Designing a minibinder against a GNAT family acetyltransferase

A loop tryptophan was the most distinctive residue of this site, lying near methionines and a helical phenylalanine, with charged side chains around them. The target was a GNAT family acetyltransferase from Bacillota, possibly a single domain of it, and the binder had 63 residues.

Target sequence: MKLRSLQLQDAPLMLEWMHDDSVVHDLHRNFSKLTLEDCENFIRKSLESQNQNLHLAIADDDTDEYMGTISLKNINKENKSAEFGITIRKAAMGKDYSRAAMAAILDKATTELGITKVYWCVDPVNQRALRFYDKNAYKRIQLQNEQDLYTLVKESDDYSQSDMDRYVWFLYQKTGLNK

Starting binder sequence: MIVPKREIFRQVKENGYVRVPITPSGDGELLLDVEDADKYSDQDLRFIVDIFYVAYQDRLKRN

Predicted starting complex, target first:
Amino acid sequence: MKLRSLQLQDAPLMLEWMHDDSVVHDLHRNFSKLTLEDCENFIRKSLESQNQNLHLAIADDDTDEYMGTISLKNINKENKSAEFGITIRKAAMGKDYSRAAMAAILDKATTELGITKVYWCVDPVNQRALRFYDKNAYKRIQLQNEQDLYTLVKESDDYSQSDMDRYVWFLYQKTGLNK
Amino acid sequence: MIVPKREIFRQVKENGYVRVPITPSGDGELLLDVEDADKYSDQDLRFIVDIFYVAYQDRLKRN
Repeated sequence: MKLRSLQLQDAPLMLEWMHDDSVVHDLHRNFSKLTLEDCENFIRKSLESQNQNLHLAIADDDTDEYMGTISLKNINKENKSAEFGITIRKAAMGKDYSRAAMAAILDKATTELGITKVYWCVDPVNQRALRFYDKNAYKRIQLQNEQDLYTLVKESDDYSQSDMDRYVWFLYQKTGLNK
Repeated sequence: MIVPKREIFRQVKENGYVRVPITPSGDGELLLDVEDADKYSDQDLRFIVDIFYVAYQDRLKRN
């Protein structure tokens, strides 16, 4: 497993899990479903600007095949924080890609990007994801007790207050001991 | 008026689709329709919405 920049050739595999038989409707003739072009434009945009969001391909070491996308979103330089996200192709599930990719991006965040706090959330109905994060010793938090993060998440455009209250939140912090 | 990303996510999760206006007159819309949206985790749906939101912002800039 390796992390690399997204490439336009990843777009068909990125679209694969979204189902191609969806119908796009527009009152005036536009397709509004996610298309191959929409995935390609997302990739182009991610390559043009990485100041606020970093999206990387999870890829096979030998074949370079796209296995999923792993991200640091809402990168905040003042708070040194970012939100973690990961999406794995069905064909890549159960092959340790998620654990390995997460370890790699957290190391990149802390050693290369100056990020000291990485957070994410899980809908509590997703018991498989909760077990994964707990099993890998990631720490649950009460978001309201992390005042700077709470304010950032509340000011973002990503979550309703209901979702913020209902989700299980995690925080990764790498503490340097240099005395 | 710009529809926020959290409202796009909410409608996709609840209804399986969302319609957003891309012109001030409202005579043009962009539709995201996710068949079987309840089969996706919130993480996957948010990534789908992230991709859609780039397309939405691009359409708004053209109009």

All complexes described here were modelled, and all binding outcomes were predicted from them, not measured. Each design was compared with the parent sequence, the best so far, and its edits were discarded unless it became the new parent.

1. The first design put threonine in place of Lys13, valine in place of Ile48 and serine in place of Asp50. Lys13 and Asp50 had formed salt bridges with target Asp123 and Lys73, respectively, while Ile48 had rested on target Trp17, Met18 and Leu34. With these edits, predicted association deteriorated sharply. No reliable pose emerged, perhaps because charge pairing and hydrophobic bulk were removed together.

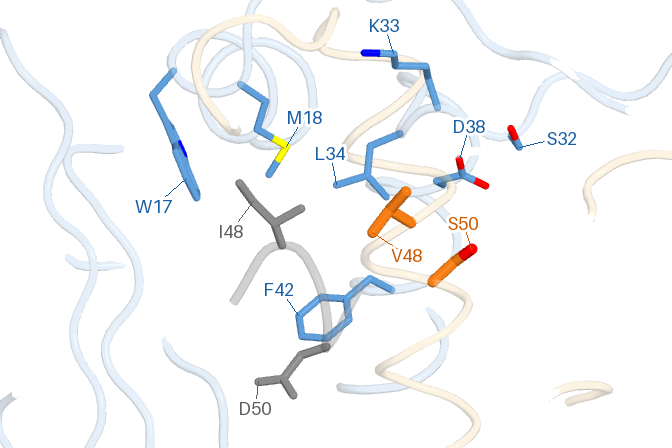
Valine in place of Ile48 and serine in place of Asp50, overlaid on the parent pose near target Trp17, Met18 and Leu34, with old side chains gray, new ones orange and target residues blue. In every panel, a dashed line is a polar contact in that particular model; the text follows the consensus of the predictions, so the two can differ.

2. Tyrosine went in place of Phe9, which had grazed target Asp163 and Tyr167, and glutamine in place of Phe47, which had nestled among target Met14, Trp17, Phe42, Thr69 and Thr87. Following these edits, the binder was predicted to bind far more weakly and could not be placed reliably. A polar amide probably suited that largely nonpolar pocket poorly, though neither edit was tested alone.

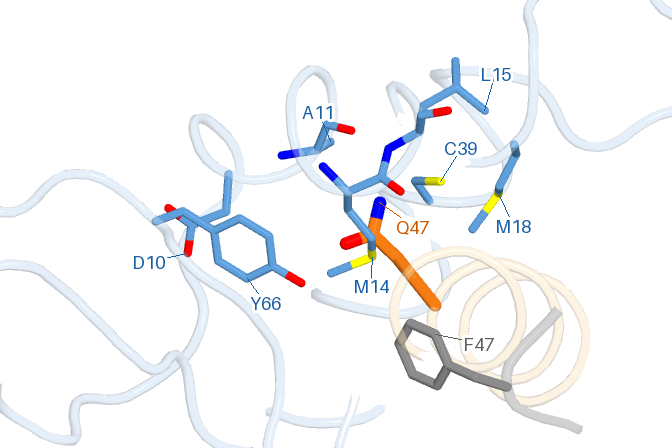
Glutamine in place of Phe47, overlaid on the parent pose near target Met14 and Met18.

3. This design had tryptophan in place of Asp33, leucine in place of Asp42 and histidine in place of Arg46. Asp33 had brushed target Lys33, Asp42 had hydrogen-bonded to target Tyr167, and Arg46 had engaged target Asp158, Tyr159, Asp163 and Tyr167. Per the model, the edits probably lowered affinity. The pose was uncertain, but leucine and the shorter, mostly neutral histidine seemed unlikely to sustain that polar network.

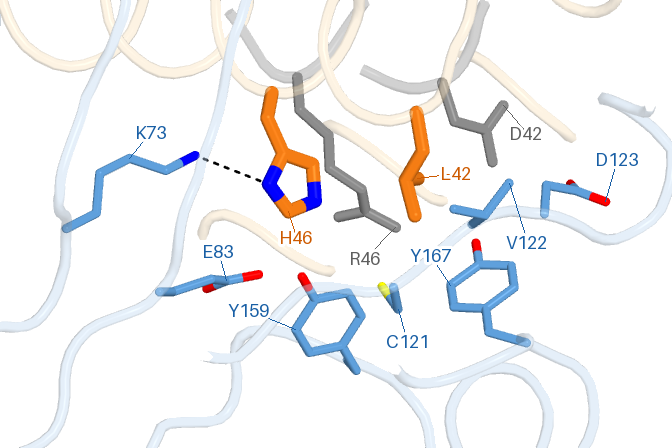
Histidine in place of Arg46 and leucine in place of Asp42, near target Asp123, Tyr159 and Tyr167.

4. Next came tyrosine in place of Asp27, threonine in place of Leu31 and glutamine in place of Asp50. The old residues had contacted target His28, Ser32 and Lys73, respectively. This variant's computed binding was far weaker than the parent's, with no dependable pose. As in design 1, removing the charge opposite target Lys73 may have contributed.

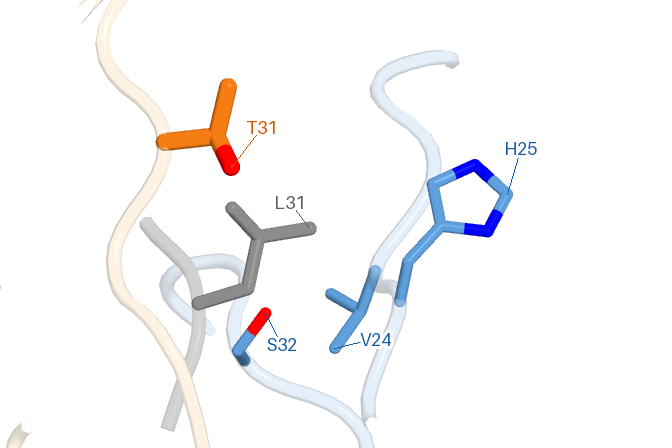
Threonine in place of Leu31, overlaid on the parent pose near target Val24, His25 and Ser32.

5. Arginine went in place of Lys5, which had skimmed target Asp158, and leucine in place of Glu35, which had skimmed target Lys33. Swapped into the parent sequence, these edits severely impaired predicted binding. The complex had no trustworthy arrangement, and such marginal contacts did not explain the loss.

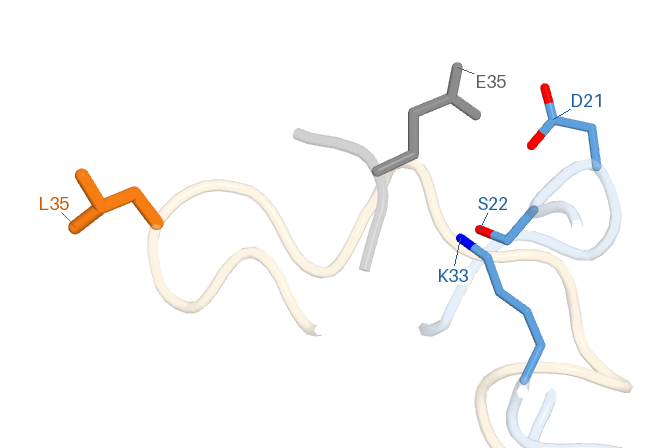
Leucine in place of Glu35, overlaid on the parent pose near target Asp21, Ser22 and Lys33.

6. This design put serine in place of Pro4 and asparagine in place of Gln43. Pro4 had lightly touched target Asp157, and Gln43 had just reached target Cys121 and the strand from Phe84 to Thr87. With these edits, modelled association deteriorated greatly, leaving the pose unresolved. A looser loop or a shorter amide might have mattered, but the contacts offered little evidence.

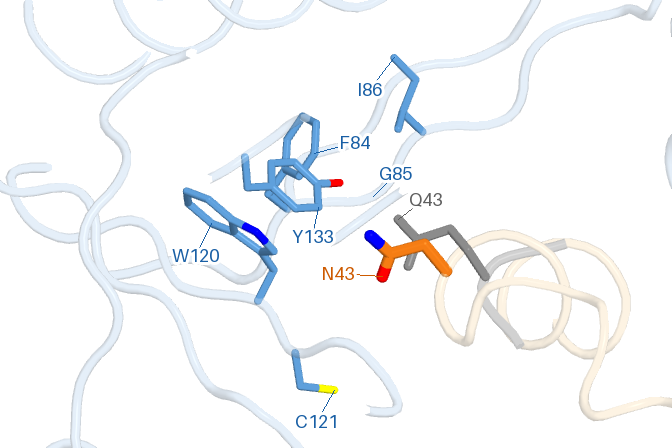
Asparagine in place of Gln43, near target Phe84, Gly85 and Tyr133.

7. Glutamate went in place of Ile2, which had no lasting target contact, and histidine in place of Leu31, which had leaned on target Ser32. Following these edits, the binder was predicted to bind more strongly and became the parent sequence. Neither new residue held a steady contact, so the cause was unclear. Elsewhere, binder Asp42 gained packing against target Asp123 and a salt bridge with target Arg166, while binder Lys13 lost its bridge.

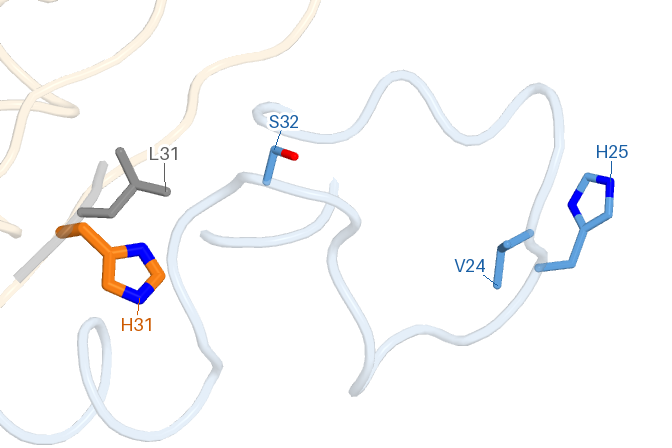
Histidine in place of Leu31, near target Val24, His25 and Ser32.

8. The edits were valine in place of Arg6 and methionine in place of Phe47. Arg6 had lain along target Asp157 to Tyr159, pairing with Asp157, and Phe47 had filled its pocket. Per the model, affinity probably fell. Val6 still touched that loop but made no salt bridge, and Met47 lacked the ring's contacts with target Met14 and Met18. Either loss could have been responsible.

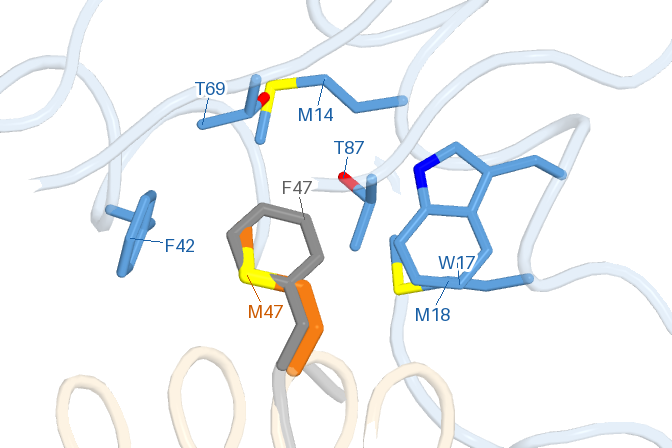
Methionine in place of Phe47, among target Met14, Trp17, Met18 and Phe42.

9. A single edit put leucine in place of Phe47, whose ring had touched target Met14, Trp17, Met18, Phe42, Thr69 and Thr87. This variant's predicted binding was far weaker than the parent's, and no convincing pose was found. Hydrophobicity alone was apparently insufficient, suggesting that the pocket favored the size and flat face of a ring.

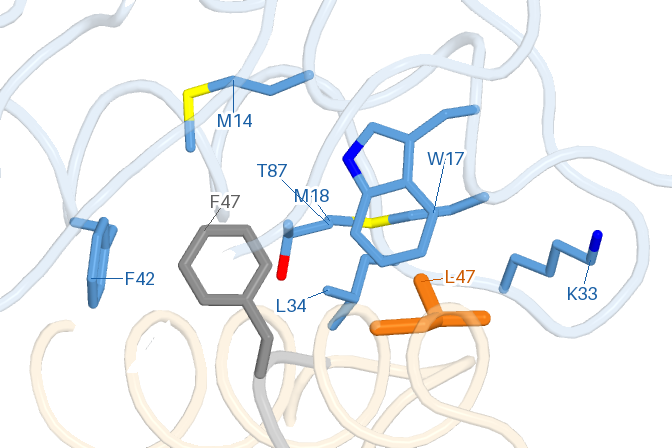
Leucine in place of Phe47, overlaid on the parent pose among target Met14, Trp17 and Phe42.

10. Glutamate went in place of Asp33, whose backbone had hydrogen-bonded to that of target Ser32. Swapped into the parent sequence, the edit boosted predicted binding and was carried forward. Glu33 only grazed target Ser32 and Lys33, while binder Lys61 no longer sat close to target Lys45. Reduced repulsion may have helped, but the local contacts did not explain the gain.

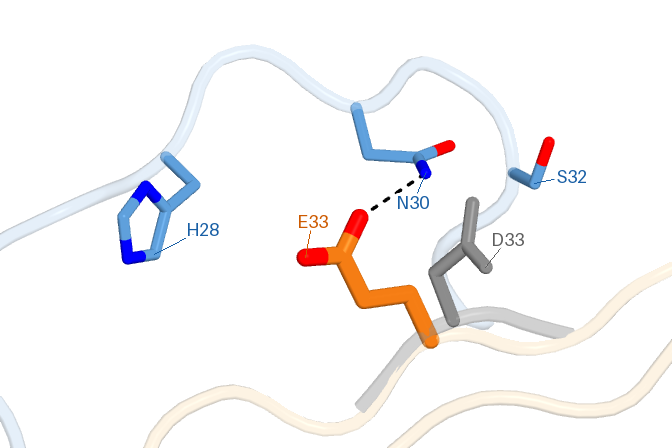
Glutamate in place of Asp33, near target His28, Asn30 and Ser32.

11. This design had glutamine in place of Pro4, proline in place of Gly28 and leucine in place of His31. Pro4 had brushed target Asp157, Gly28 had no regular partner, and His31 had by now hydrogen-bonded to target Ser32. With these edits, predicted association improved, giving a new parent sequence. The pose shifted: Pro28 met target Asn30, and Leu31 lay against target Phe31 and Lys33, pairing its backbone with target Ser32. Gln4 made no steady contact. A stiffer loop and better strand packing were plausible reasons, though no edit was isolated.

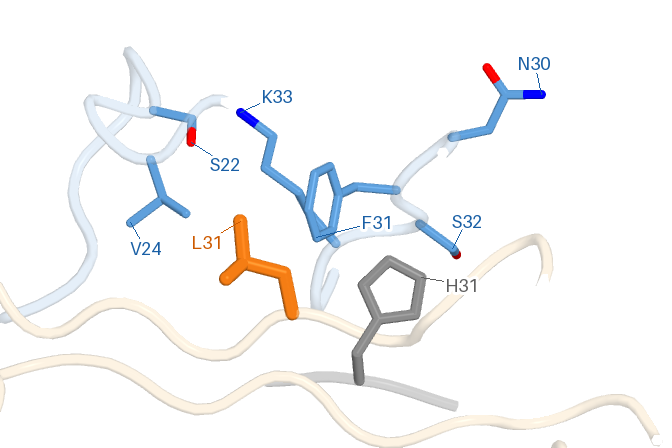
Leucine in place of His31, near target Phe31, Ser32 and Lys33.

12. Alanine went in place of Leu31, which had lain against target Phe31 and Lys33, and methionine in place of Glu35, which had touched target His19 and bonded to the backbone of target Trp17. Following these edits, the binder was predicted to bind about as strongly as before, and the parent stayed. Both positions kept their backbone hydrogen bonds, and Ala31 added one to target Leu34, suggesting that the main chain did much of the work.

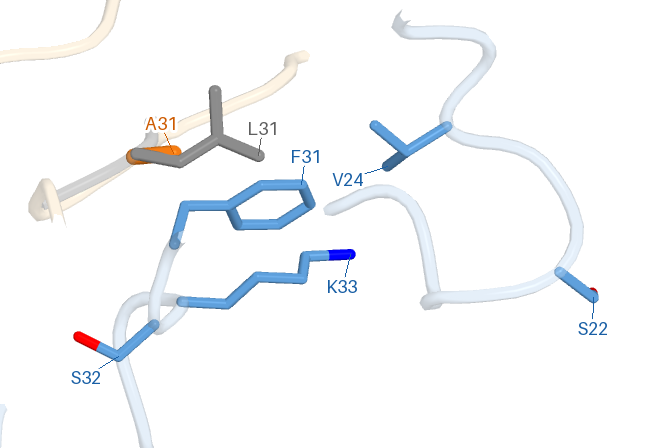
Alanine in place of Leu31, near target Phe31, Ser32 and Lys33.

13. Next came valine in place of Leu31 and leucine in place of Phe47. Leu31 had contacted target Phe31 through Lys33, and Phe47 now sat among target Met14, Phe42, His55 and Thr69. Per the model, the edits probably lowered affinity greatly. Leu47 missed target Met14 and His55, Val31 kept only its backbone bond, and binder Glu29 lost its strand pairing. Given design 9, an underfilled pocket was a likely cause.

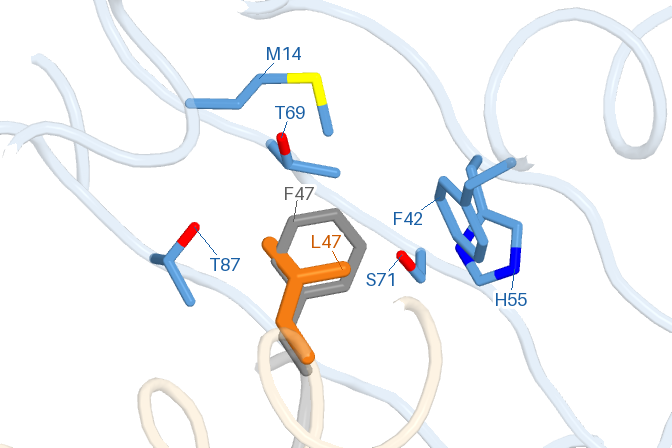
Leucine in place of Phe47, among target Met14, Phe42, His55 and Thr69.

14. Valine went in place of Ala55, a helix residue that had rested against target Asp38. This variant's computed binding was weaker than the parent's. Val55 kept that contact, but binder Arg19 and Glu29 came away from target Phe31, which binder Pro28 now touched. The bulkier, branched side chain, less suited to a helix, may have nudged the binder out of position.

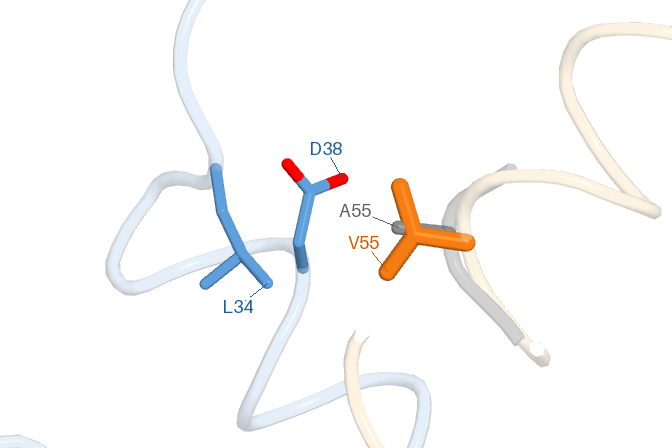
Valine in place of Ala55, near target Leu34 and Asp38.

15. This design put glutamate in place of Arg19, tyrosine in place of Asp42 and aspartate in place of Val54. Arg19 had touched target Phe31, Asp42 had bonded to target Tyr167, and Val54 had covered target Phe42 and Lys45. Swapped into the parent sequence, the edits impaired predicted binding. Asp54 gained a salt bridge with target Lys45, Tyr42 met target Cys121 and Tyr167 without the hydrogen bond, and Glu19 grazed target Leu27. The lost bond, or a charge against an aromatic ring, may have outweighed the new bridge.

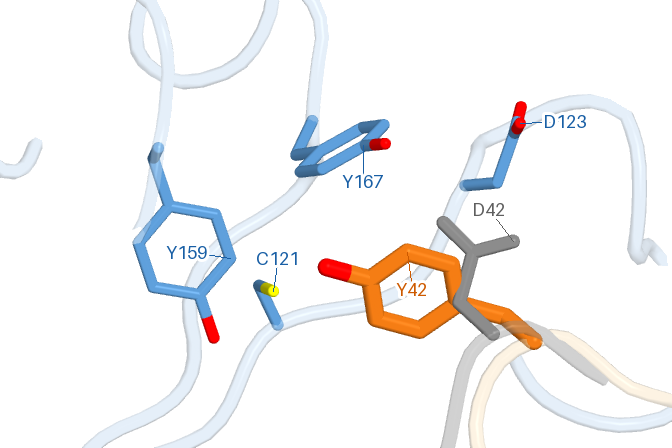
Tyrosine in place of Asp42, near target Cys121, Asp123 and Tyr167.

16. The edits were aspartate in place of Glu33, leucine in place of Glu35 and glutamate in place of Asp58. Glu33 had hydrogen-bonded to target Ser22, Glu35 had engaged target Trp17 and His19, and Asp58 had paired with target Lys45. With these edits, predicted association deteriorated sharply. Asp33 moved against target His19, Leu35 lost the backbone bond to target Trp17, and Glu58 had no steady partner. The combined loss of polar links was a plausible cause.

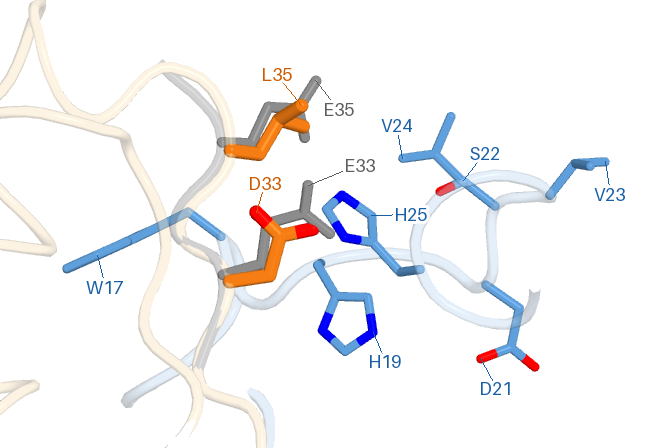
Aspartate in place of Glu33 and leucine in place of Glu35, near target Trp17, His19 and Ser22.

17. Asparagine went in place of Glu35, which had touched target His19 and bonded to the backbone of target Trp17. Following this edit, the binder was expected to bind about as strongly as before, and the parent stayed. Asn35 only skimmed that loop, but binder Glu33 gained a hydrogen bond to the backbone of target Val24, possibly compensating.

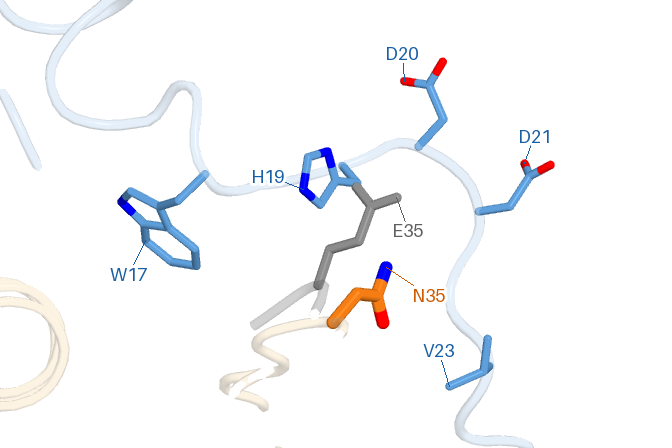
Asparagine in place of Glu35, near target Trp17, His19 and Asp20.

18. Glutamate went in place of Arg19, which had touched target Phe31, and valine in place of Leu32, which had touched target Trp17. Per the model, affinity probably changed little, and the parent stayed. Glu19 hydrogen-bonded to target His25 and paired with target Arg29, while Val32 reached target Trp17, Met18 and Leu34. Packing lost at target Phe31 and Lys33 may have offset these gains.

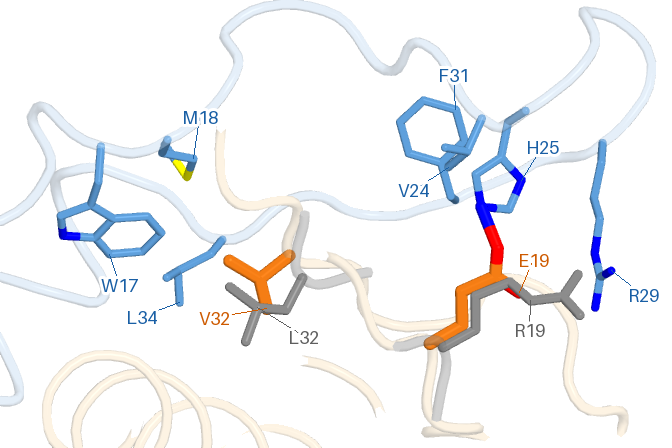
Glutamate in place of Arg19 and valine in place of Leu32, near target Trp17, His25 and Arg29.

The best overall was design 11, predicted to bind far better than the start. It carried glutamate in place of Ile2, glutamine in place of Pro4, proline in place of Gly28 and glutamate in place of Asp33, with Leu31 restored.

Final binder sequence: MEVQKREIFRQVKENGYVRVPITPSGDPELLLEVEDADKYSDQDLRFIVDIFYVAYQDRLKRN

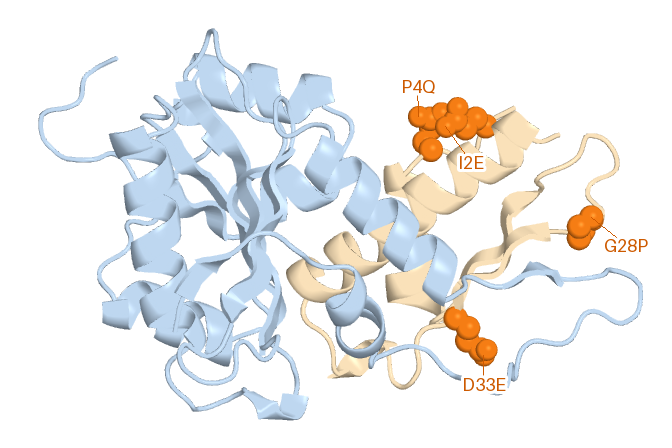
The whole final complex, with the target pale blue, the binder pale orange and side chains that differ from the start as orange spheres.

The predictions most clearly favored phenylalanine at binder position 47, seated among target Met14, Phe42, His55 and Thr69. Around it, the preferred helix offered nonpolar Ile48 to target Trp17, nonpolar Ile51 and Val54 to target Phe42, and a small Ala55 to target Asp38. Beyond binder Pro28, positions 29 and 31 paired with the target's backbone, and glutamate was favored over aspartate at position 33.

The favored design also matched binder Arg6, Asp50 and Asp58 to target Asp157, Lys73 and Lys45, and kept hydrogen bonds from binder Asp42, Gln43 and Arg46, although none of these was edited alone. The predictions argued against leucine at binder position 47 and valine at 55 and, less certainly, against leucine at 35, a charge at 54 or removing the charge at 50.